User: The target is deoxyhypusine hydroxylase: MVTEQEVDSIGQRLVDPLQPLQARFRALFTLRGLGGPSAIAWISRAFKDDSALLKHELAYCLGQMQDTRAIPVLVDVLRDTHQEPMVRHEAGEALGAIGNPEVLELLKQYSTDPVVEHVEIAVGLYN

The starting nanobody, numbered sequentially along its chain, is: EVQLLESGGGEVQPGGSLRLSCAASGFTFESYYMSWYRQAPGKQREWVSTINLLDLTYYAESVKGRFTISRDNAKNTLYLQMSSLRAEDTAVYYCATALFGLELTDPNEYDYWGQGTLVTVKP

Structure prediction before any mutation:
């Protein structure tokens, strides 16, 4: 139904800091509803943004999408010690919501970060 | 068609520096995880460094503090700046890319590979 060109157009709007924030949120929620690898890739790129509010919602939406392809960027965000704490917290919540055992294998690549150790505990609580 | 073309390899003295380049085409460069690997004669390919979608960088312990990965999205080019080179850095260096890398140090996770460029650190 929606073409890859149309997904790319929505994604370009999401990552453009010159767009009004409301329009960027609409683009995000549209990508959440569409799903799939292209939507996740565009949402993942948007974590470069300066807006903590937008980045928090990126993580929240990725958790709602329940797609394991979102796990790498959520781990990257959680491990970024310079990232806003609210964004890192929401990335951890999103990882817990997805609840995929592959997270442990991914986290081994980044095992020296103390925040990563806490994520391993949180993911382990998922039955 | 996806292409990854490494360049910048050569011979260098210990303590010297080289900059490797990997020119990419055929995909949306900045949407991909990019990595460097290396393979010394008779050894398995070894993960060297990764730059993720957020431009966060990760390094193998053996190269931390000496190598710097970076990229130029306008030129679709990945770089590895190598300094303080040692004999054990002698290898063929490869660039690799993946859209979604769950285990970035696992070479089977990468979708595309370059042909490699040889780095030789002389005694």
């Amino acid at each position: 139904m929606v073409t890859e060109q149309e997904v790319d157009s929505i994604g370009q709007r999401l990552v453009d800091p010159l767009q009004p924030l409301q329009a960027r949120f609409r683009a995000l929620f549209t990508l959440r509803g569409l799903g799939g690898p292209s939507a996740i890739a565009w949402i993942s790129r948007a974590f470069k943004d300066d807006s903590a509010l937008l980045k928090h919602e990126l993580a929240y939406c990725l958790g709602q999408m329940q797609d394991t392809r979102a796990i790498p960027v959520l781990v990257d965000v959680l491990r970024d010690t310079h990232q806003e704490p609210m964004v890192r917290h929401e990335a951890g919540e999103a990882l817990g919501a997805i609840g995929n055992p592959e997270v442990l294998e991914l986290l081994k690549q980044y095992s020296t970060d103390p925040v990563v150790e806490h994520v391993e505990i949180a993911v382990g609580l998922y039955n | 068609e996806v292409q990854l073309l490494e360049s910048g390899g050569g011979e260098v003295q210990p303590g010297g520096s080289l900059r490797l380049s990997c020119a990419a085409s055929g995909f949306t460069f900045e949407s991909y995880y990019m990595s460097w690997y290396r393979q010394a004669p008779g050894k398995q390919r070894e993960w060297v460094s990764t730059i993720n979608l957020l431009d966060l960088t990760y390094y193998a312990e053996s190269v931390k503090g000496r190598f710097t990965i970076s990229r130029d999205n306008a030129k679709n080019t990945l770089y590895l700046q190598m300094s303080s080179l040692r004999a054990e850095d002698t290898a063929v260096y490869y660039c690799a890319t993946a859209l979604f890398g769950l285990e970035l140090t696992d070479p089977n996770e990468y979708d595309y590979w370059g042909q490699g460029t040889l780095v030789t650190v002389k005694p």

Expert: All structures and binding outcomes here are predictions, with no measurements behind them.

User: How does the binder fare with Leu56Asn/Phe100Thr?

Expert: The pair is computed to be unfavorable. In the starting binder, Leu56 in CDR2 rests against target Asp80, and Phe100 in CDR3 against target Pro37, Ile40 and Arg69. Both edits remove hydrophobic surface, but the mutant cannot be placed reliably, and this comparison does not separate their effects.

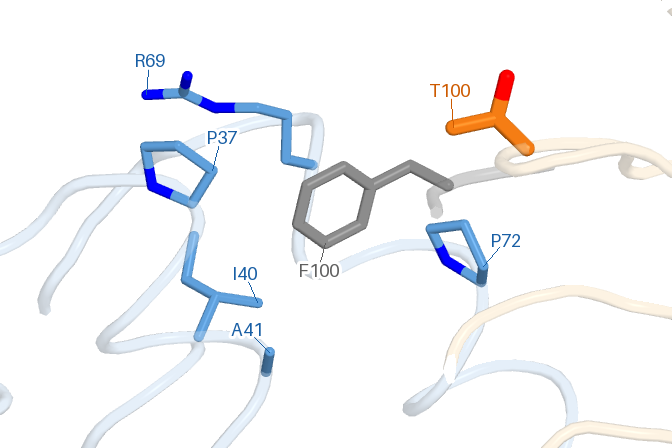
Phe100Thr with target Pro37, Ile40 and Arg69, showing the old side chain in gray, the new in orange and target residues in blue. Throughout, dashed lines are the polar contacts of just the one model drawn; a bond that most other predictions lack is treated as absent in the text.

User: What about Ser31Asp in CDR1?

Expert: It is computed to be unfavorable. Binder Ser31 only grazes target Arg45. An aspartate might pair with that arginine, but no dependable pose emerges, and the contacts do not explain the loss.

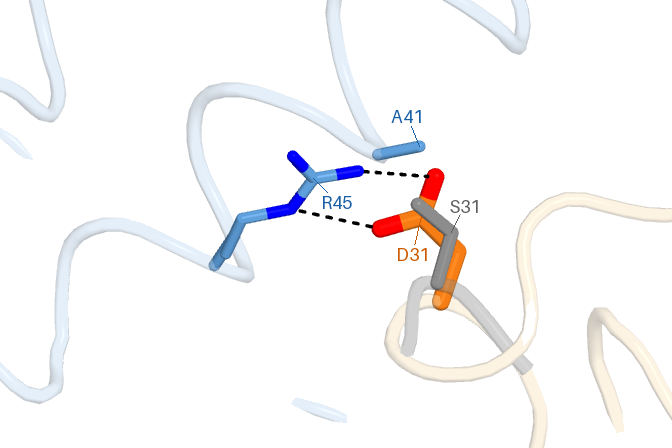
Ser31Asp beside target Ala41 and Arg45.

User: And Asn52Asp/Leu104Tyr?

Expert: This mutant is computed to be strongly unfavorable. Binder Asn52 in CDR2 hydrogen-bonds to target Asp76, while Leu104 in CDR3 lies against target Gln109. The new contacts are uncertain, though an aspartate facing Asp76 would plausibly be repelled.

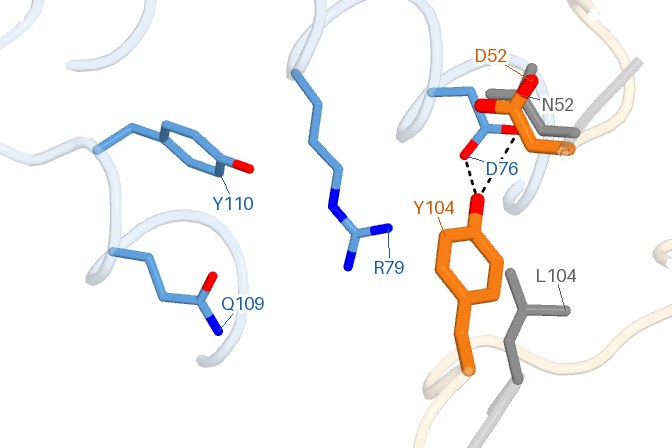
Asn52Asp/Leu104Tyr with target Asp76, Arg79, Gln109 and Tyr110.

User: What does Ser31Asp/Leu104Ser do?

Expert: The computed effect is unfavorable, with no reliable pose. Serine offers less surface than leucine for contact with target Gln109, but Ser31Asp already loses alone, so the part played by Leu104Ser is unclear.

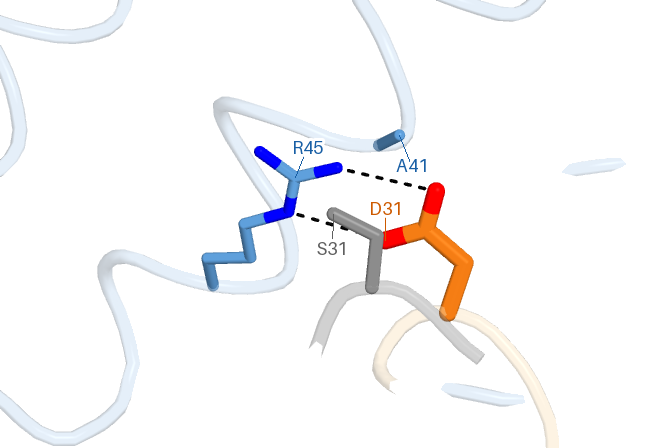
The Ser31Asp edit with target Ala41 and Arg45.

User: How about Glu30Met?

Expert: Methionine is computed to be unfavorable at this CDR1 position. Binder Glu30 lies along target Arg45 and forms a salt bridge with it. The mutant's placement is uncertain, but a neutral side chain cannot keep that charge pair, which probably accounts for the loss.

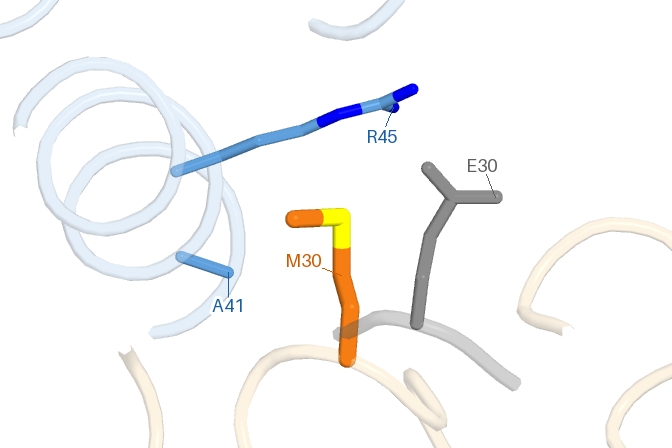
Glu30Met near target Ala41 and Arg45.

User: What happens with Phe100Trp?

Expert: That edit is computed to be unfavorable. Tryptophan is still aromatic, but its larger ring may fit poorly where phenylalanine meets target Pro37, Ile40 and Arg69. Without a trustworthy pose, this remains an inference.

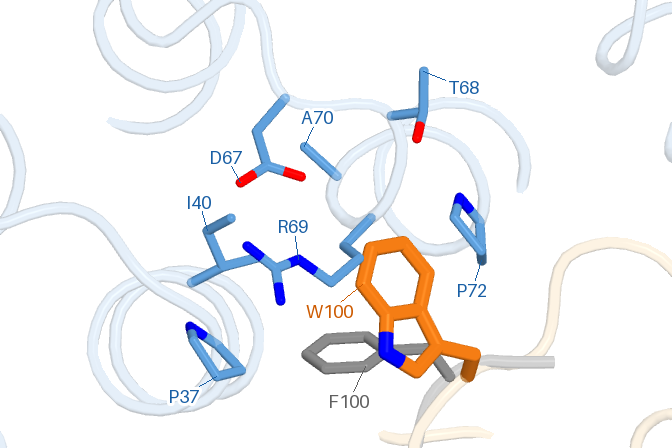
Phe100Trp laid onto the earlier design's pose, with target Pro37, Ile40, Arg69 and Pro72.

User: And Phe100Asp?

Expert: It too is computed to be unfavorable, and its contacts are unresolved. A short, charged side chain is a poor substitute for a ring against proline and isoleucine. Since tryptophan also loses, both shape and hydrophobicity may matter here.

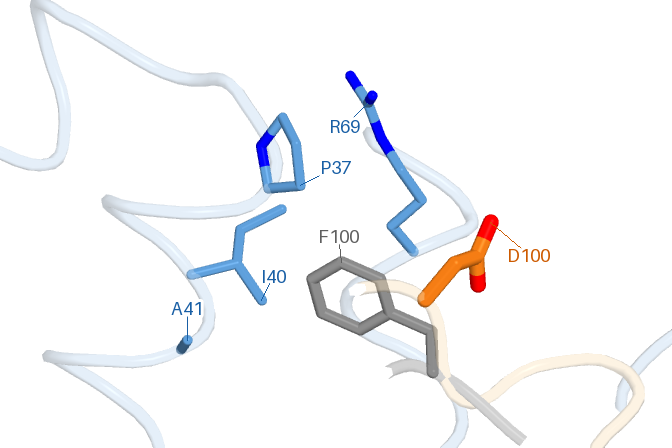
Phe100Asp with target Pro37, Ile40, Ala41 and Arg69.

User: What does Asn52Asp do alone?

Expert: Alone, it is computed to be unfavorable. No clear pose results, but replacing a hydrogen-bond donor with a negative charge beside target Asp76 is a likely cause. The loss is smaller than with Asn52Asp/Leu104Tyr, suggesting that the tyrosine adds a cost in that pair.

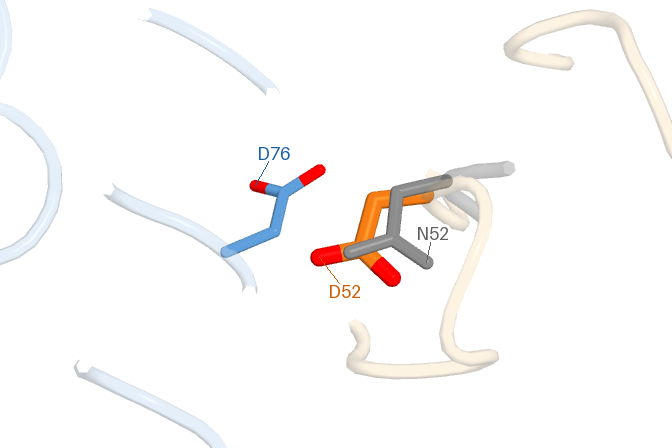
Asn52Asp next to target Asp76.

User: How does Asp55Trp fare?

Expert: The computed outcome is strongly unfavorable. Binder Asp55 in CDR2 forms a salt bridge with target Lys48. Tryptophan removes the charge and adds bulk, either of which could hurt, and the mutant has no well-defined placement.

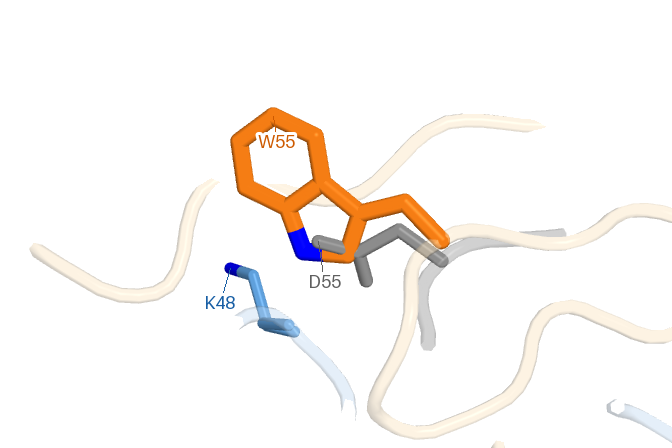
Asp55Trp beside target Lys48.

User: What about Glu103Leu?

Expert: It is computed to be about neutral, so the starting design remains the incumbent. Binder Glu103 in CDR3 only brushes target Glu105 and Gln109, and leucine makes no lasting contact. The position seems to contribute little either way.

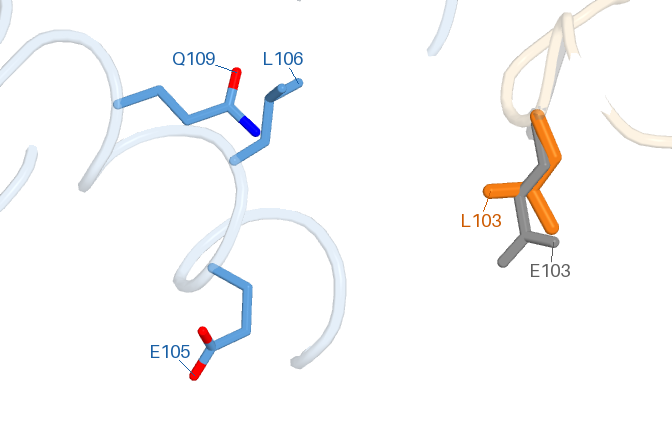
Glu103Leu with target Glu105, Leu106 and Gln109.

User: What does Leu56Asn do alone?

Expert: It is computed to be favorable, and this mutant becomes the incumbent. Where leucine merely rests on target Asp80, asparagine hydrogen-bonds to it, probably a better match for a carboxylate. Binder Leu54 also gains contact with Asp80, and binder Leu102 with target Leu106, although Asn52 loses its hydrogen bond to target Asp76. This points to Phe100Thr as the liability in the earlier pair.

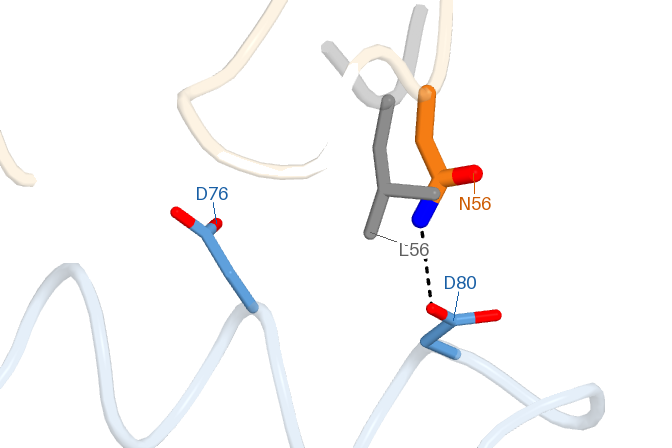
Leu56Asn with target Asp76 and Asp80.

User: On that incumbent, how does Tyr33Trp/Phe100Thr fare?

Expert: Together they are computed to be strongly unfavorable. Binder Tyr33 in CDR1 touches target Asp76 and hydrogen-bonds to it. Tryptophan lacks the tyrosine hydroxyl, while threonine removes the ring lying against target Pro37, Ile40 and Arg69. The new geometry is uncertain, and either edit could contribute.

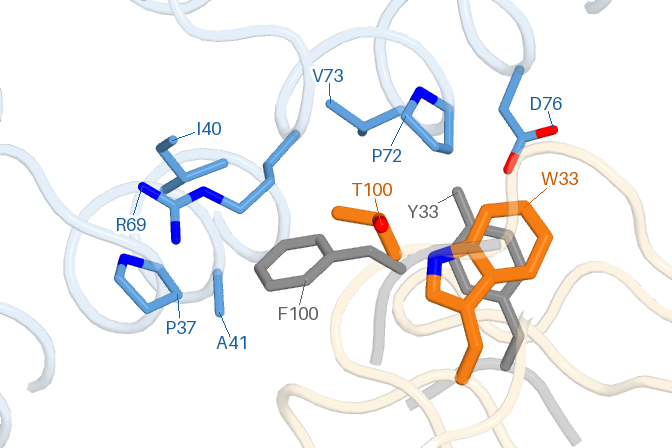
Tyr33Trp/Phe100Thr with target Pro37, Ile40, Arg69, Pro72 and Asp76.

User: And Asp55Trp/Gly101Met?

Expert: This pair is computed to be unfavorable. The salt bridge from binder Asp55 to target Lys48 gives way to a glancing tryptophan contact. In CDR3, Met101 skims target Pro72 much as glycine does. The lost charge pair is the likelier cause, consistent with Asp55Trp alone.

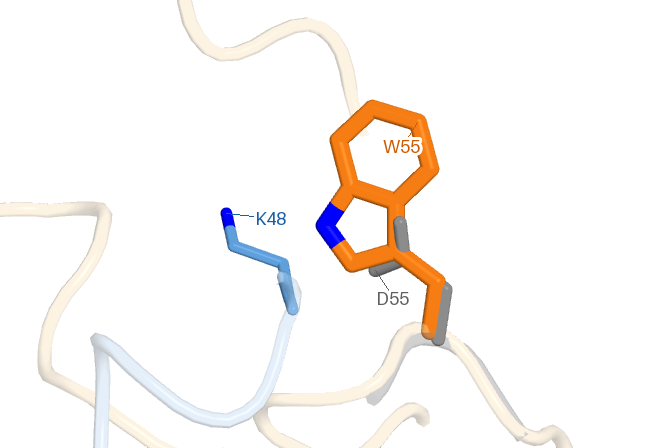
The Asp55Trp edit near target Lys48.

User: What happens with Gly101Ala?

Expert: Alanine is computed to be favorable and joins Asn56 in the incumbent. Like glycine, it hardly reaches target Pro72, and binder Leu54 loses its contact with target Asp80, so the contacts do not explain the gain. Alanine may help by restricting the flexibility of CDR3.

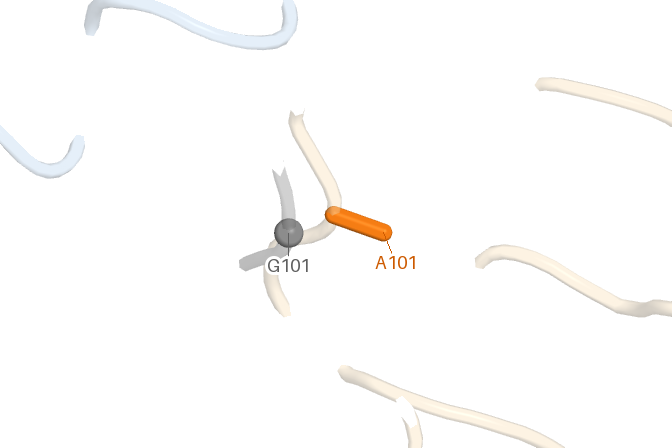
Gly101Ala, with no target residue close enough to be drawn.

User: How about Ser31Asp/Leu99Gly?

Expert: The combination is computed to be favorable, and both edits enter the incumbent. Binder Ser31 only grazes target Ala41 and Arg45, whereas Asp31 forms a salt bridge with Arg45. In CDR3, Leu99's packing against target Ala41 gives way to a faint glycine contact with target Pro72.

Elsewhere, binder Tyr33 gains a hydrogen bond to the Pro72 backbone, binder Leu53 settles against target Pro72 and Val73, and binder Phe100 leaves Pro37, Ile40 and Arg69. Since Ser31Asp loses on the starting design, glycine or the edits already carried forward may permit a rearrangement that suits it. No mutant isolates Leu99Gly, so the credit belongs to the pair.

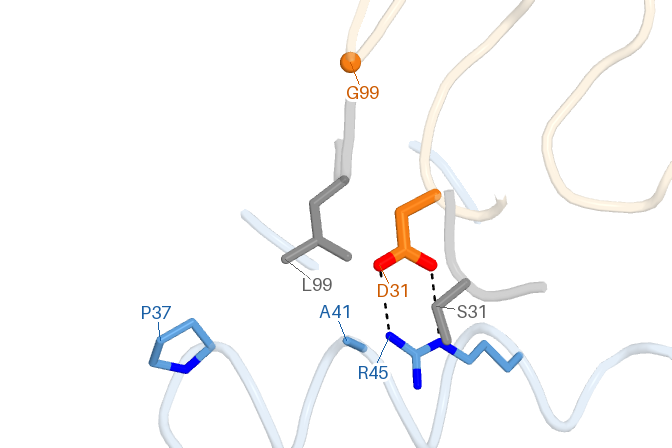
Ser31Asp/Leu99Gly with target Pro37, Ala41 and Arg45.

User: What does Tyr33Lys/Leu53Lys do?

Expert: It is computed to be strongly unfavorable, and the incumbent stays. Binder Tyr33 hydrogen-bonds to target Asp76 and the Pro72 backbone. Leu53 in CDR2 covers target Pro72, Val73 and Asp76, and its backbone also bonds to Asp76. Lysines might seem suited to that acid, but they probably sacrifice close packing and may repel each other. No credible pose shows which edit costs more.

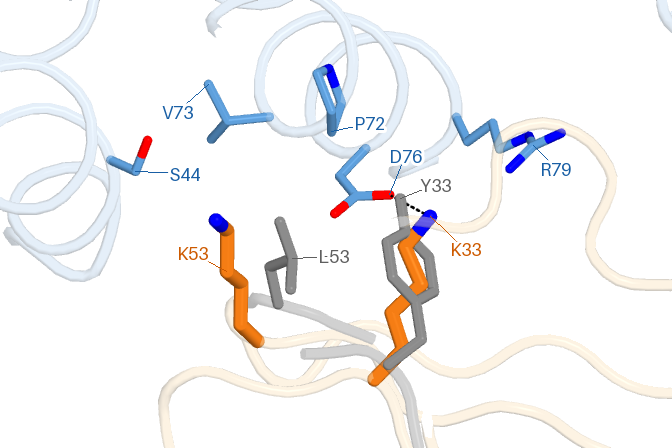
Tyr33Lys/Leu53Lys with target Pro72, Val73 and Asp76.

User: Which design is best overall?

Expert: The incumbent carrying Ser31Asp/Leu56Asn/Leu99Gly/Gly101Ala is computed to be far more favorable than the start, and its interface is predicted with confidence. Its sequence is: EVQLLESGGGEVQPGGSLRLSCAASGFTFEDYYMSWYRQAPGKQREWVSTINLLDNTYYAESVKGRFTISRDNAKNTLYLQMSSLRAEDTAVYYCATAGFALELTDPNEYDYWGQGTLVTVKP

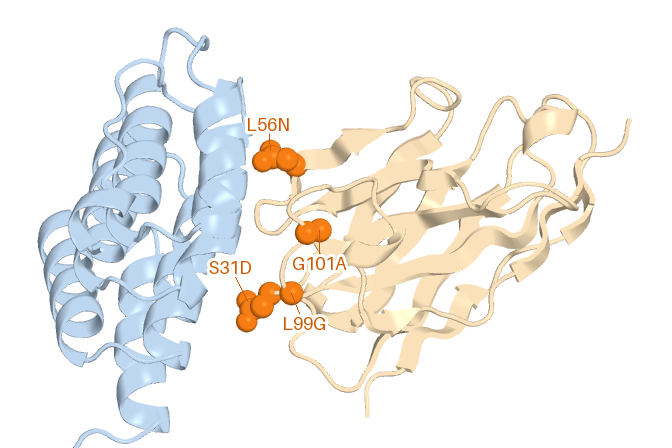
The whole final complex, with the target pale blue, the binder pale orange and side chains that differ from the start as orange spheres.

User: What does this target want from a binder?

Expert: The predictions favor acids facing the target's basic helix residues: binder Glu30 at Arg45 and Asp55 at Lys48. Asp31 also pairs with Arg45, but is favored only in the mutant that also has Asn56, Gly99 and Ala101. Facing the target's acids, they favor neutral polar side chains, with binder Tyr33 and Asn52 at Asp76, and Asn56 at Asp80.

Hydrophobic side chains complete the modelled interface. Binder Leu53 covers target Pro72 and Val73, Leu54 meets target Phe47 and Val77, and Phe100 now lies on target Ile71, Pro72 and Val75. Binder Leu102 contacts target Leu106, and Leu104 rests on target Arg79, which also hydrogen-bonds to the binder backbone at Ala101 and Leu102. Small residues at binder positions 99 and 101 appear to suit this arrangement.

The predictions argue against removing the binder's acids at 30 or 55, adding one at 52, replacing Phe100 with threonine, aspartate or tryptophan, or putting lysines at both 33 and 53.